The binder covers a patch of a Limosilactobacillus protein-tyrosine-phosphatase formed by several loops and a short stretch of helix, where acidic side chains lie among aromatic and aliphatic ones. It is a 64-residue minibinder that meets this surface mainly through its second helix.

Target sequence: MKILFVCLGNICRSAMAEAMFRQMVDQAGLSSQITVDSAGTSSEEEGNGPHPGARRCLEHHHISADGLVSRPLNRDDYFSADYIVGMDDMNMEDIISRAPEGHHAKLCGIFDLVPGRKGESIPDPWYTHRFEDTYNSLSIALPTWLDQLKDDLNH

Starting binder: MPSPEEALAEMRRVHPELKPSILVYMKRRLRREYREARARGGPTEEEYAAYEARFVALFERALQ

Computed backbone of the complex, before any changes:
């Protein structure tokens, strides 16, 4: 199973999602069965590590930021990922509009599995520097994704 | 919506050191503000296109 988290720059929201979710997968003993990755709808940050605020936030919560490098979402991602998960409404528009014919990935929003919150966005902390708010939002949504992937593995 | 000049001034208060990467994030913020304004009878897509073009021009001038 492969899940790909996507935001605009891949240095804040999706980078944090990858790091947080990878730790959750590791702690659940599922690292050999679930691959976690992230990408950006823009190439502007390609090759860069996480935003310093994202890195500090992850470190504060004892989550490794090692190996996080921004890259653009590409065509092959739609065939290799089981889920492509956007962080906000504009991310989802980009993900959907770029989807190649015949792709197999499920294109979802980050809050789609949280009861009553389908379609809800995580604001870009790049402006506000409110990285703890991003962490808190992801802490609500990511467990629902882990549950979904566990369910998928048992079918 | 603020004028392009007001938007640039606000952005510079938050990001005192300008870099090219700021532009991609600012365009997304401005487009979100446009969508909210449009829902309340705000500017047309054509008016927003002119607005965005002016903001980009001001940003690029300030970057130099």

All structures and binding changes here come from computational assessment of predicted interfaces, and none is measured. Each mutant is made from and compared with the reference, the best design so far, which at first is the starting binder.

## Mutant 1: position 25

Problem: What does p.Tyr25Glu, an acid in place of a ring on the binder's second helix, do to binding?

Solution: Predicted affinity decreases sharply. The binder's Tyr25 lies against target Leu8, Glu45, Trp126 and Tyr127, with a hydrogen bond to Glu45 and a backbone-mediated one to Tyr127. The mutant cannot be placed reliably, but glutamate would plausibly give up that packing and repel Glu45.

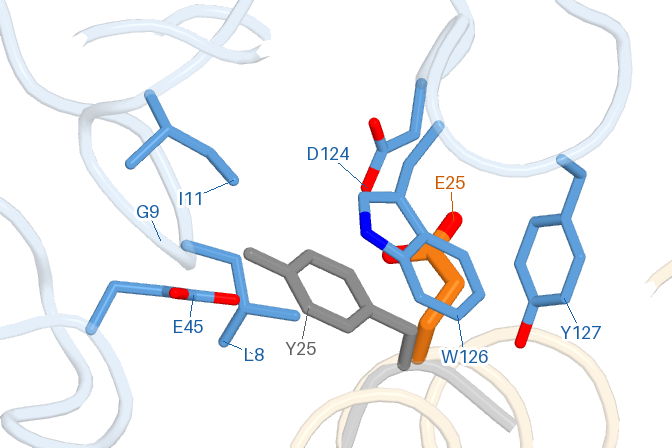
The p.Tyr25Glu edit laid onto the reference pose, with the old side chain gray, the new one orange, and target residues including Leu8, Glu45, Trp126 and Tyr127 blue. Dashes in these pictures mark polar contacts in a single prediction; some don't hold up in repeat predictions, and the text doesn't count them.

## Mutant 2: position 25

Problem: How does a positive charge fare at the same site, with p.Tyr25Arg?

Solution: This mutant is also predicted to bind far worse, and no dependable complex emerges. Although arginine could in principle pair with target Glu45, both charges fare badly, suggesting that the ring's fit against Leu8 and Trp126 matters more.

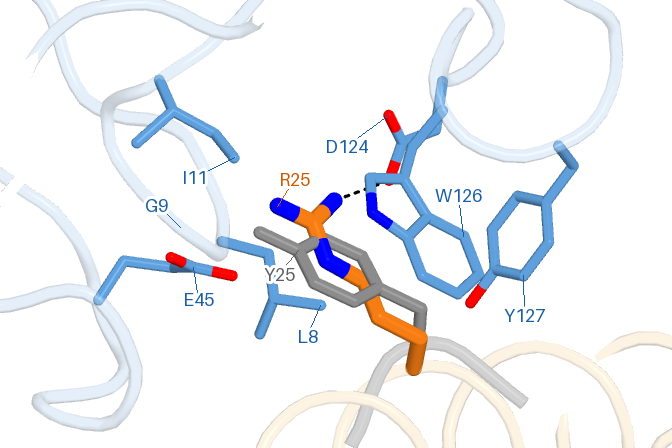
The p.Tyr25Arg edit with target Leu8, Glu45, Asp124 and Trp126.

## Mutant 3: positions 29 and 31

Problem: What follows when p.Arg29Lys/p.Arg31Tyr replaces two arginines farther along the helix?

Solution: The pair is predicted to be very damaging. Like the arginines before them, Lys29 touches target Tyr127 and Tyr31 touches target Met90. Elsewhere, binder Arg35 loses contact with Met90, while binder Ser21 gains a hydrogen bond to Glu45. These modest shifts do not explain so large a drop, and neither edit can be singled out.

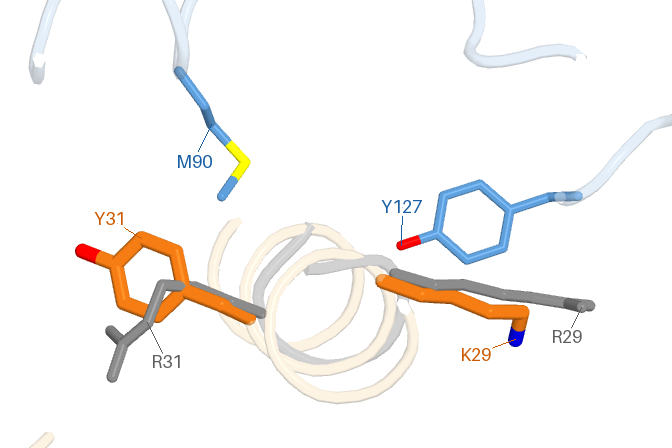
The p.Arg29Lys/p.Arg31Tyr edits with target Met90 and Tyr127.

## Mutant 4: positions 22 and 25

Problem: On the same helix, p.Ile22Met/p.Tyr25Phe swaps a branched side chain for a flexible one and removes a ring's hydroxyl. Which way does the prediction move?

Solution: Predicted affinity increases, and this mutant becomes the reference. Met22 rests on target Trp126, as isoleucine does. Phe25 gives up the tyrosine's hydrogen bonds and its contact with target Tyr127, keeps Leu8, Glu45 and Trp126, and now reaches Gly9 and Ile11. Nearby, binder Ser21 gains a hydrogen bond to Glu45, and binder Val24 and Met26 meet target Ser42 and Trp126, respectively. A wholly nonpolar ring may settle more snugly here, though the gain belongs to the two edits together.

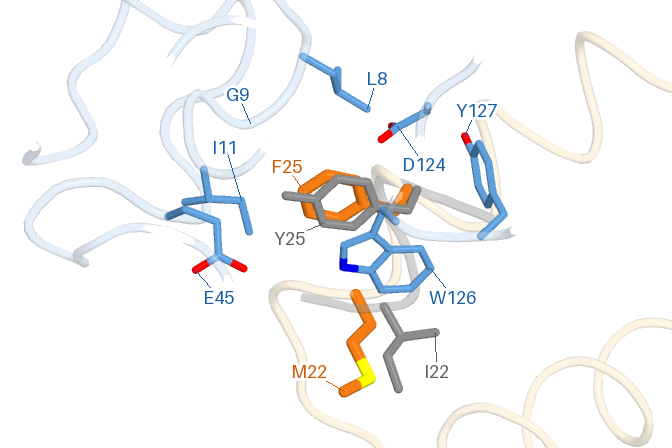
The p.Ile22Met/p.Tyr25Phe edits with target Leu8, Gly9, Ile11, Glu45 and Trp126.

## Mutant 5: position 35

Problem: What is the effect of p.Arg35Phe, an aromatic ring late in the second helix?

Solution: The mutant is predicted to bind much worse. In the reference, Arg35 forms salt bridges with target Asp89 and Glu93 and leans on Met90. The new binding arrangement is uncertain, but phenylalanine has no charge to offer those acids, a likely reason for the loss.

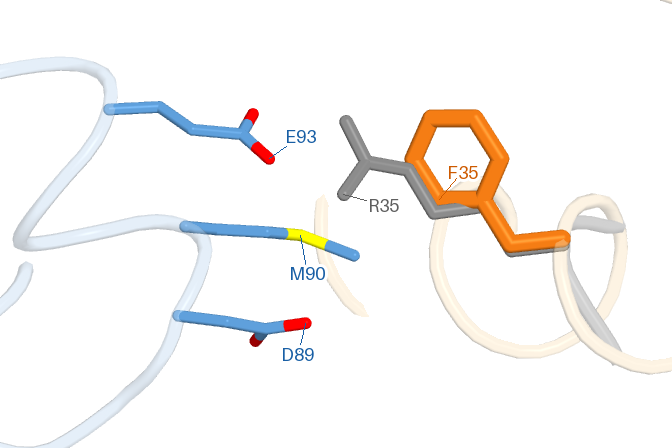
The p.Arg35Phe edit laid onto the reference pose, beside target Asp89, Met90 and Glu93.

## Mutant 6: position 35

Problem: And a smaller nonpolar residue there, with p.Arg35Leu?

Solution: Predicted affinity decreases. Leu35 only grazes target Met90, and the salt bridges to Asp89 and Glu93 are gone. So faint a hydrophobic contact apparently cannot replace the charge pairing.

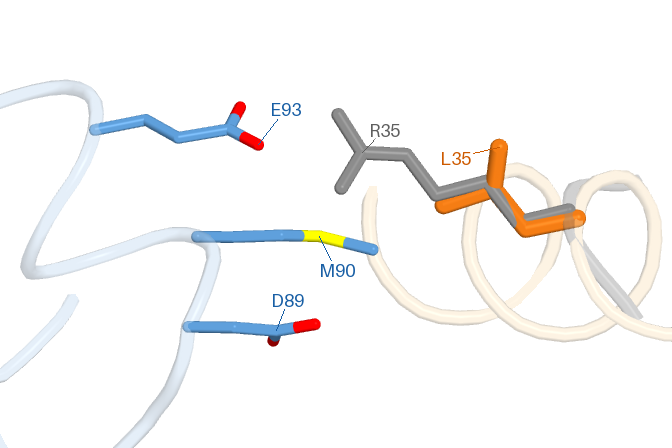
The p.Arg35Leu edit with target Asp89, Met90 and Glu93.

## Mutant 7: position 24

Problem: How does the interface respond to p.Val24Asn, which makes a small helical residue polar?

Solution: The edit is predicted to be severely damaging. Binder Val24 nestles against target Leu8, Ser42 and Glu44, whereas the mutant has no trustworthy placement. An amide is costly to strip of water unless it finds hydrogen-bond partners, and it probably makes a poor neighbour for Leu8.

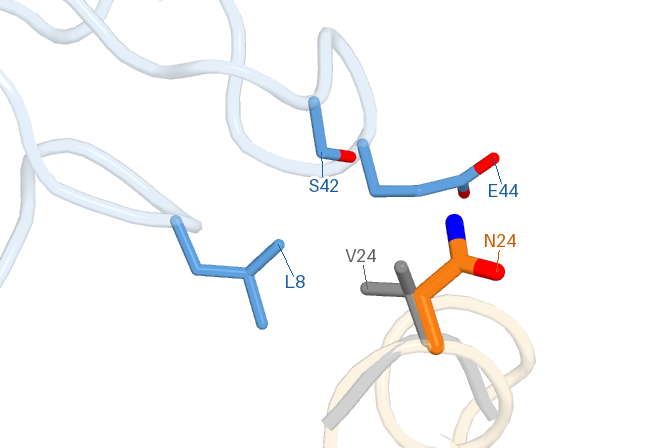
The p.Val24Asn edit laid onto the reference pose, beside target Leu8, Ser42 and Glu44.

## Mutant 8: position 25

Problem: With p.Phe25Val, the side chain stays hydrophobic and becomes smaller. What happens?

Solution: Predicted affinity falls steeply. Val25 still touches target Leu8 and Trp126 but no longer reaches Gly9, Ile11 or Glu45. Hydrophobicity alone seems insufficient without the reach and breadth of a ring.

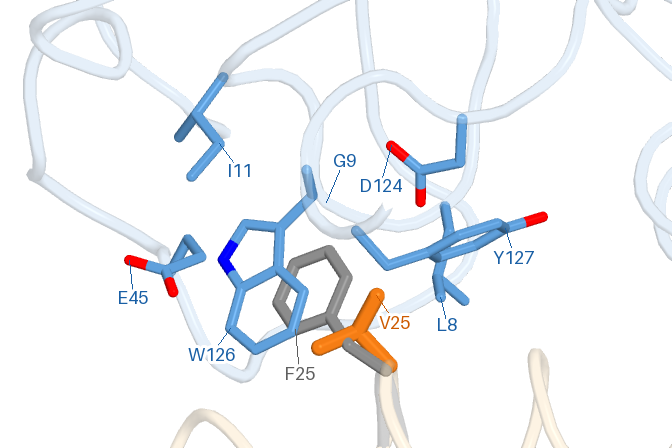
The p.Phe25Val edit with target Leu8, Gly9, Ile11, Glu45 and Trp126.

## Mutant 9: positions 25 and 35

Problem: What comes of putting leucine and tryptophan on the helix together, as p.Phe25Leu/p.Arg35Trp?

Solution: The combination is predicted to bind far worse, and its contacts cannot be assigned with confidence. Leucine may underfill the ring's place by target Leu8 and Trp126, while tryptophan cannot form salt bridges with Asp89 and Glu93. Either edit, or both, could be responsible.

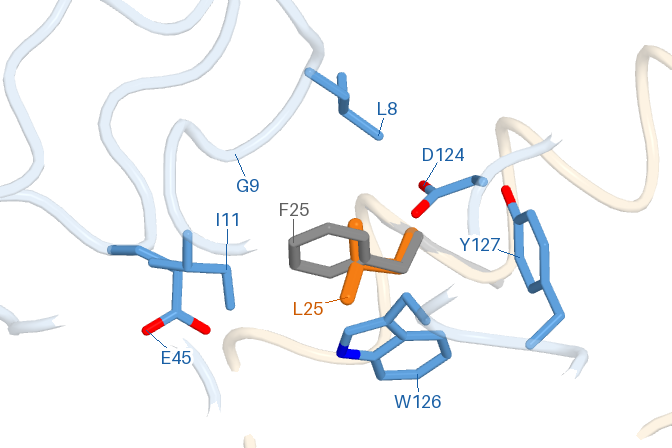
The p.Phe25Leu edit laid onto the reference pose, among target Leu8, Ile11, Glu45 and Trp126.

## Mutant 10: position 28

Problem: Midway along the helix, what does p.Arg28His change?

Solution: The mutant is predicted to bind worse. His28 retains the arginine's contacts with target Leu8 and Met90 but loses its salt bridge to Asp94, and binder Val24 parts from Ser42. Histidine is shorter and mostly uncharged at neutral pH, so it appears to do only the packing half of arginine's job.

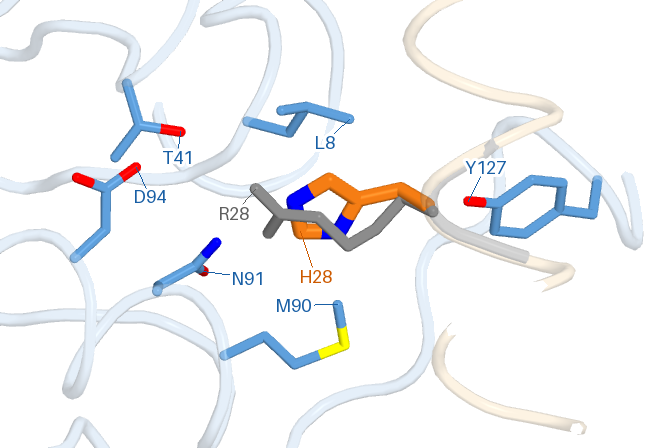
The p.Arg28His edit with target Leu8, Met90 and Asp94.

## Mutant 11: position 35

Problem: Where does a charge reversal, p.Arg35Glu, take the prediction?

Solution: Predicted affinity decreases greatly, and the binder finds no convincing position. A carboxylate replaces the group that pairs with target Asp89 and Glu93, presumably turning attraction into repulsion.

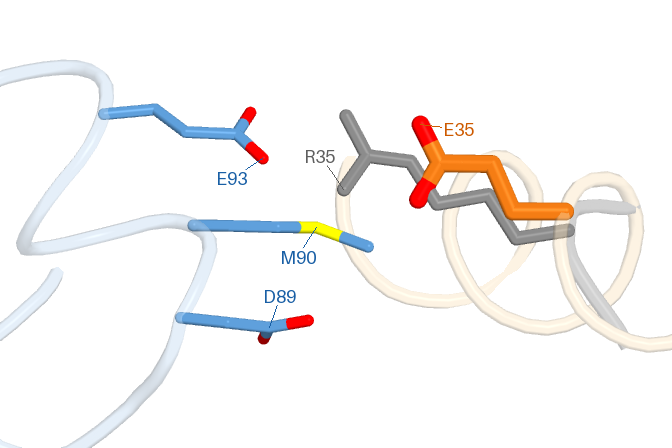
The p.Arg35Glu edit laid onto the reference pose, beside target Asp89, Met90 and Glu93.

## Mutant 12: positions 21 and 32

Problem: In p.Ser21Phe/p.Arg32Lys, a ring enters early in the helix and one basic residue replaces another farther on. How does the pair fare?

Solution: It is predicted to be highly damaging. In the reference, Ser21 touches target Glu44 and hydrogen-bonds to Glu45, while Arg32 pairs with Asp88 and Asp89 and lies along Met90. Phenylalanine may crowd the glutamates, and lysine may span the aspartates less well, but there is no reliable structure and the two effects cannot be separated.

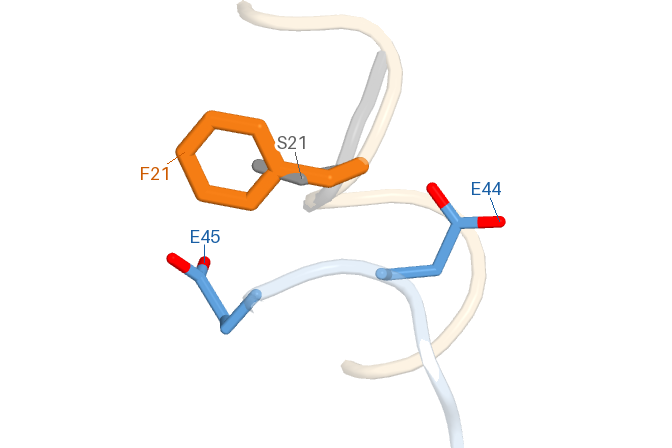
The p.Ser21Phe edit laid onto the reference pose, beside target Glu44 and Glu45.

## Mutant 13: position 28

Problem: What does a purely aliphatic side chain do in mid-helix, with p.Arg28Leu?

Solution: This mutant is predicted to bind much worse, with its placement unresolved. Leucine might suit target Leu8 and Met90, but it cannot reproduce arginine's salt bridge to Asp94. Together with the histidine result, this points to a need for both length and positive charge.

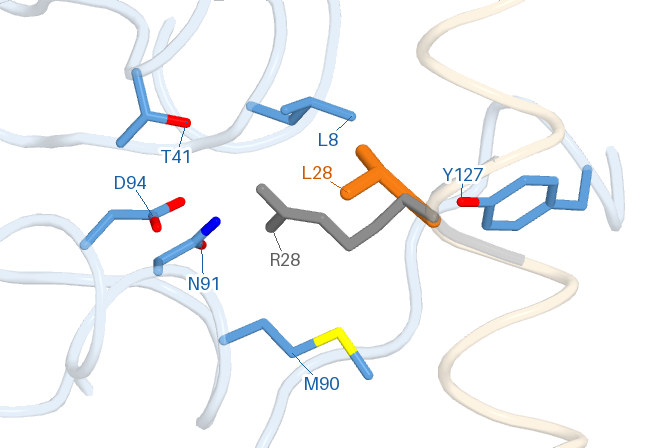
The p.Arg28Leu edit laid onto the reference pose, beside target Leu8, Met90 and Asp94.

## Mutant 14: position 15

Problem: In the binder's loop between the first and second helices, p.His15Phe exchanges one ring for another. What is the result?

Solution: The edit is predicted to be advantageous and is carried into the reference. His15 contacts target Trp126, whereas Phe15 contacts Tyr127 as well. Broader aromatic packing seems to outweigh the accompanying losses: binder Ser21's hydrogen bond to Glu45 and binder Val24's contact with Ser42.

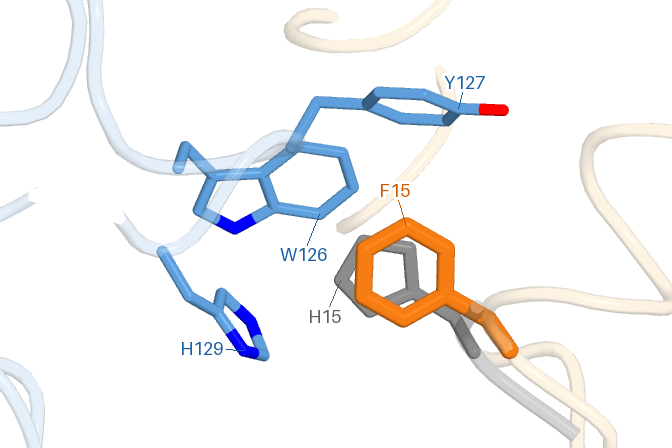
The p.His15Phe edit with target Trp126, Tyr127 and His129.

## Mutant 15: positions 32 and 35

Problem: How does p.Arg32Leu/p.Arg35His, at sites one helical turn apart, affect binding?

Solution: Predicted affinity drops heavily, and no credible bound arrangement is found. Between them, the original arginines engage target Asp88, Asp89 and Glu93 around Met90. Removing positive charge opposite this acidic cluster is the probable cause, though each edit's share is unknown.

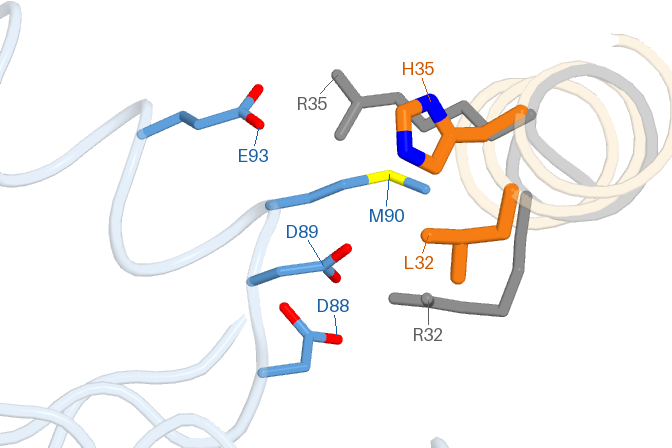
The p.Arg32Leu/p.Arg35His edits laid onto the reference pose, beside target Asp88, Asp89, Met90 and Glu93.

## Mutant 16: position 15

Problem: What if the loop carries a long, charged side chain, through p.Phe15Arg?

Solution: The mutant is predicted to bind worse. Arg15 stays against target Trp126 and adds a hydrogen bond to its backbone, but both this position and binder Val14 lose touch with Tyr127. The new bond apparently does not repay the lost packing.

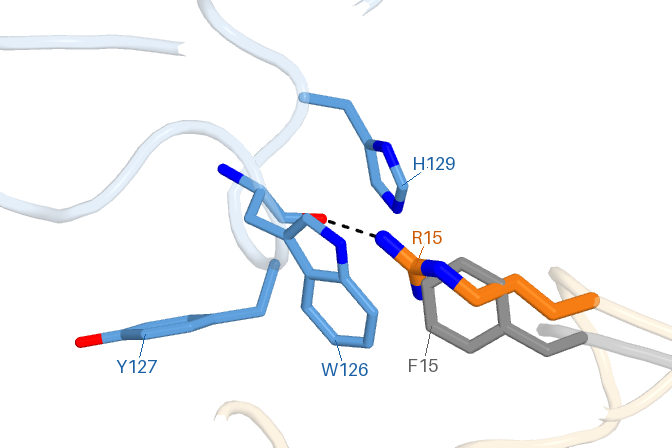
The p.Phe15Arg edit with target Trp126, Tyr127 and His129.

## Mutant 17: position 15

Problem: What difference does a hydroxyl on the loop's ring make, in p.Phe15Tyr?

Solution: This mutant is predicted to bind better and takes over as the reference. Tyr15 gives up contact with target Tyr127 but sits against Trp126 and His129, hydrogen-bonding to His51, His129 and the backbone of Trp126. Binder Ser21 also regains its contact with Glu44 and its hydrogen bond to Glu45. Tyrosine probably suits this site because it keeps an aromatic face while reaching polar partners.

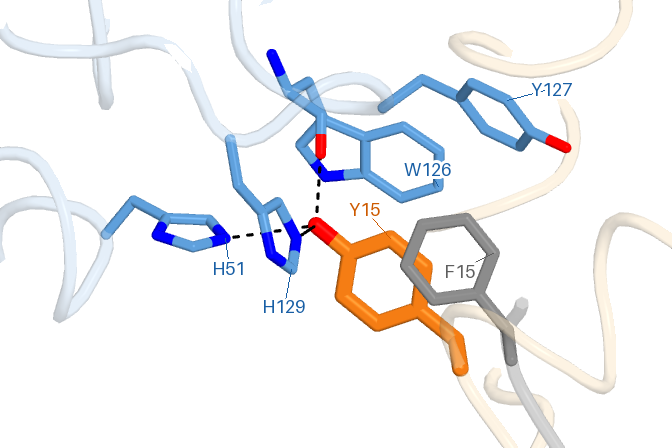
The p.Phe15Tyr edit with target His51, Trp126, Tyr127 and His129.

## Mutant 18: position 21

Problem: Early in the second helix, p.Ser21Asn trades one polar side chain for another. What does that do?

Solution: The edit is predicted to be strongly damaging. Serine fits against target Glu44 and donates a hydrogen bond to Glu45, while the mutant yields no dependable complex. Asparagine can also donate hydrogen bonds, so its greater size or different geometry may be the obstacle.

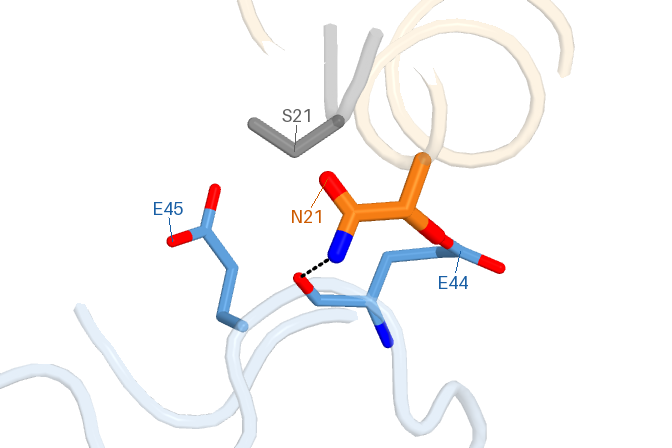
The p.Ser21Asn edit with target Glu44 and Glu45.

## Mutant 19: position 15

Problem: How does a larger aromatic residue fare in the loop, with p.Tyr15Trp?

Solution: Predicted affinity decreases sharply, and the binder's position becomes uncertain. Tryptophan lacks the hydroxyl with which tyrosine can bond to target His51, His129 and the Trp126 backbone, and its fused rings may not fit the same space.

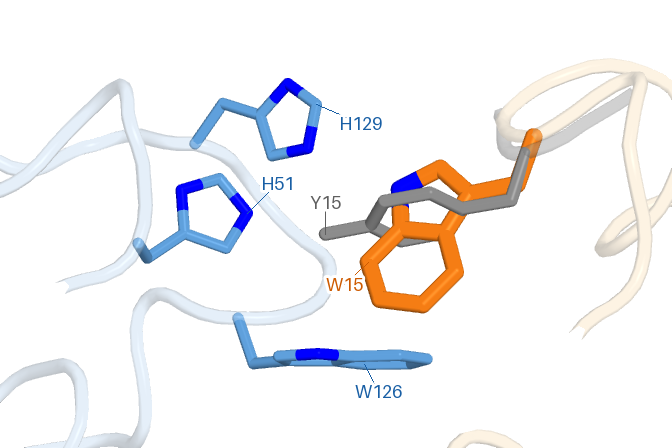
The p.Tyr15Trp edit laid onto the reference pose, beside target His51, Trp126 and His129.

## What the target favors

The best design overall is mutant 17, which carries p.His15Tyr/p.Ile22Met/p.Tyr25Phe relative to the starting binder and is predicted to bind far better than it.

Final binder: MPSPEEALAEMRRVYPELKPSMLVFMKRRLRREYREARARGGPTEEEYAAYEARFVALFERALQ

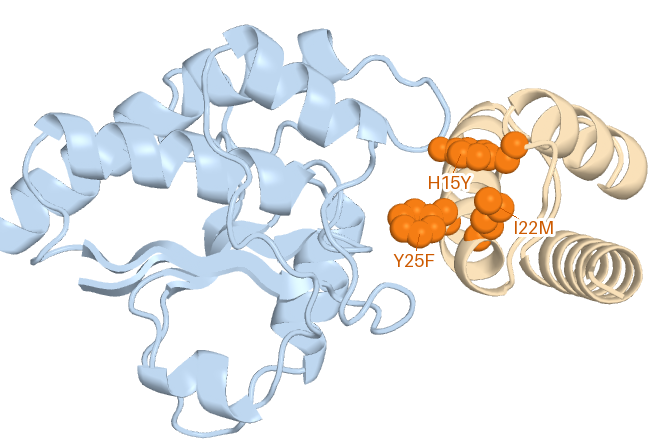
The whole final complex, with the target pale blue, the binder pale orange and the side chains that differ from the start as orange spheres.

Around target Trp126, the predictions favor two different aromatic residues. At binder position 15, tyrosine does best, combining packing with hydrogen bonds to His51, His129 and the Trp126 backbone. At position 25, a six-membered ring suits the site by Leu8, Gly9 and Ile11, with phenylalanine favored in company with Met22. Binder Met11, Val14, Met26 and Arg29 complete the cover over Trp126 and Tyr127, though none is tested alone.

Around target Met90, the predictions favor arginines, whose long chains can pack while their tips pair with acids: binder Arg28 with Asp94, Arg35 with Glu93, and Arg32 with Asp88 and Asp89, the last edited only in combination. Beside target Glu44, they favor small residues, with serine at binder position 21 bonding to Glu45 and valine at 24 meeting Leu8.

The changes predicted to be worth avoiding are a charged or small aliphatic residue at 25, loss of positive charge at 28 or 35, asparagine at 21 or 24, and arginine or tryptophan at 15.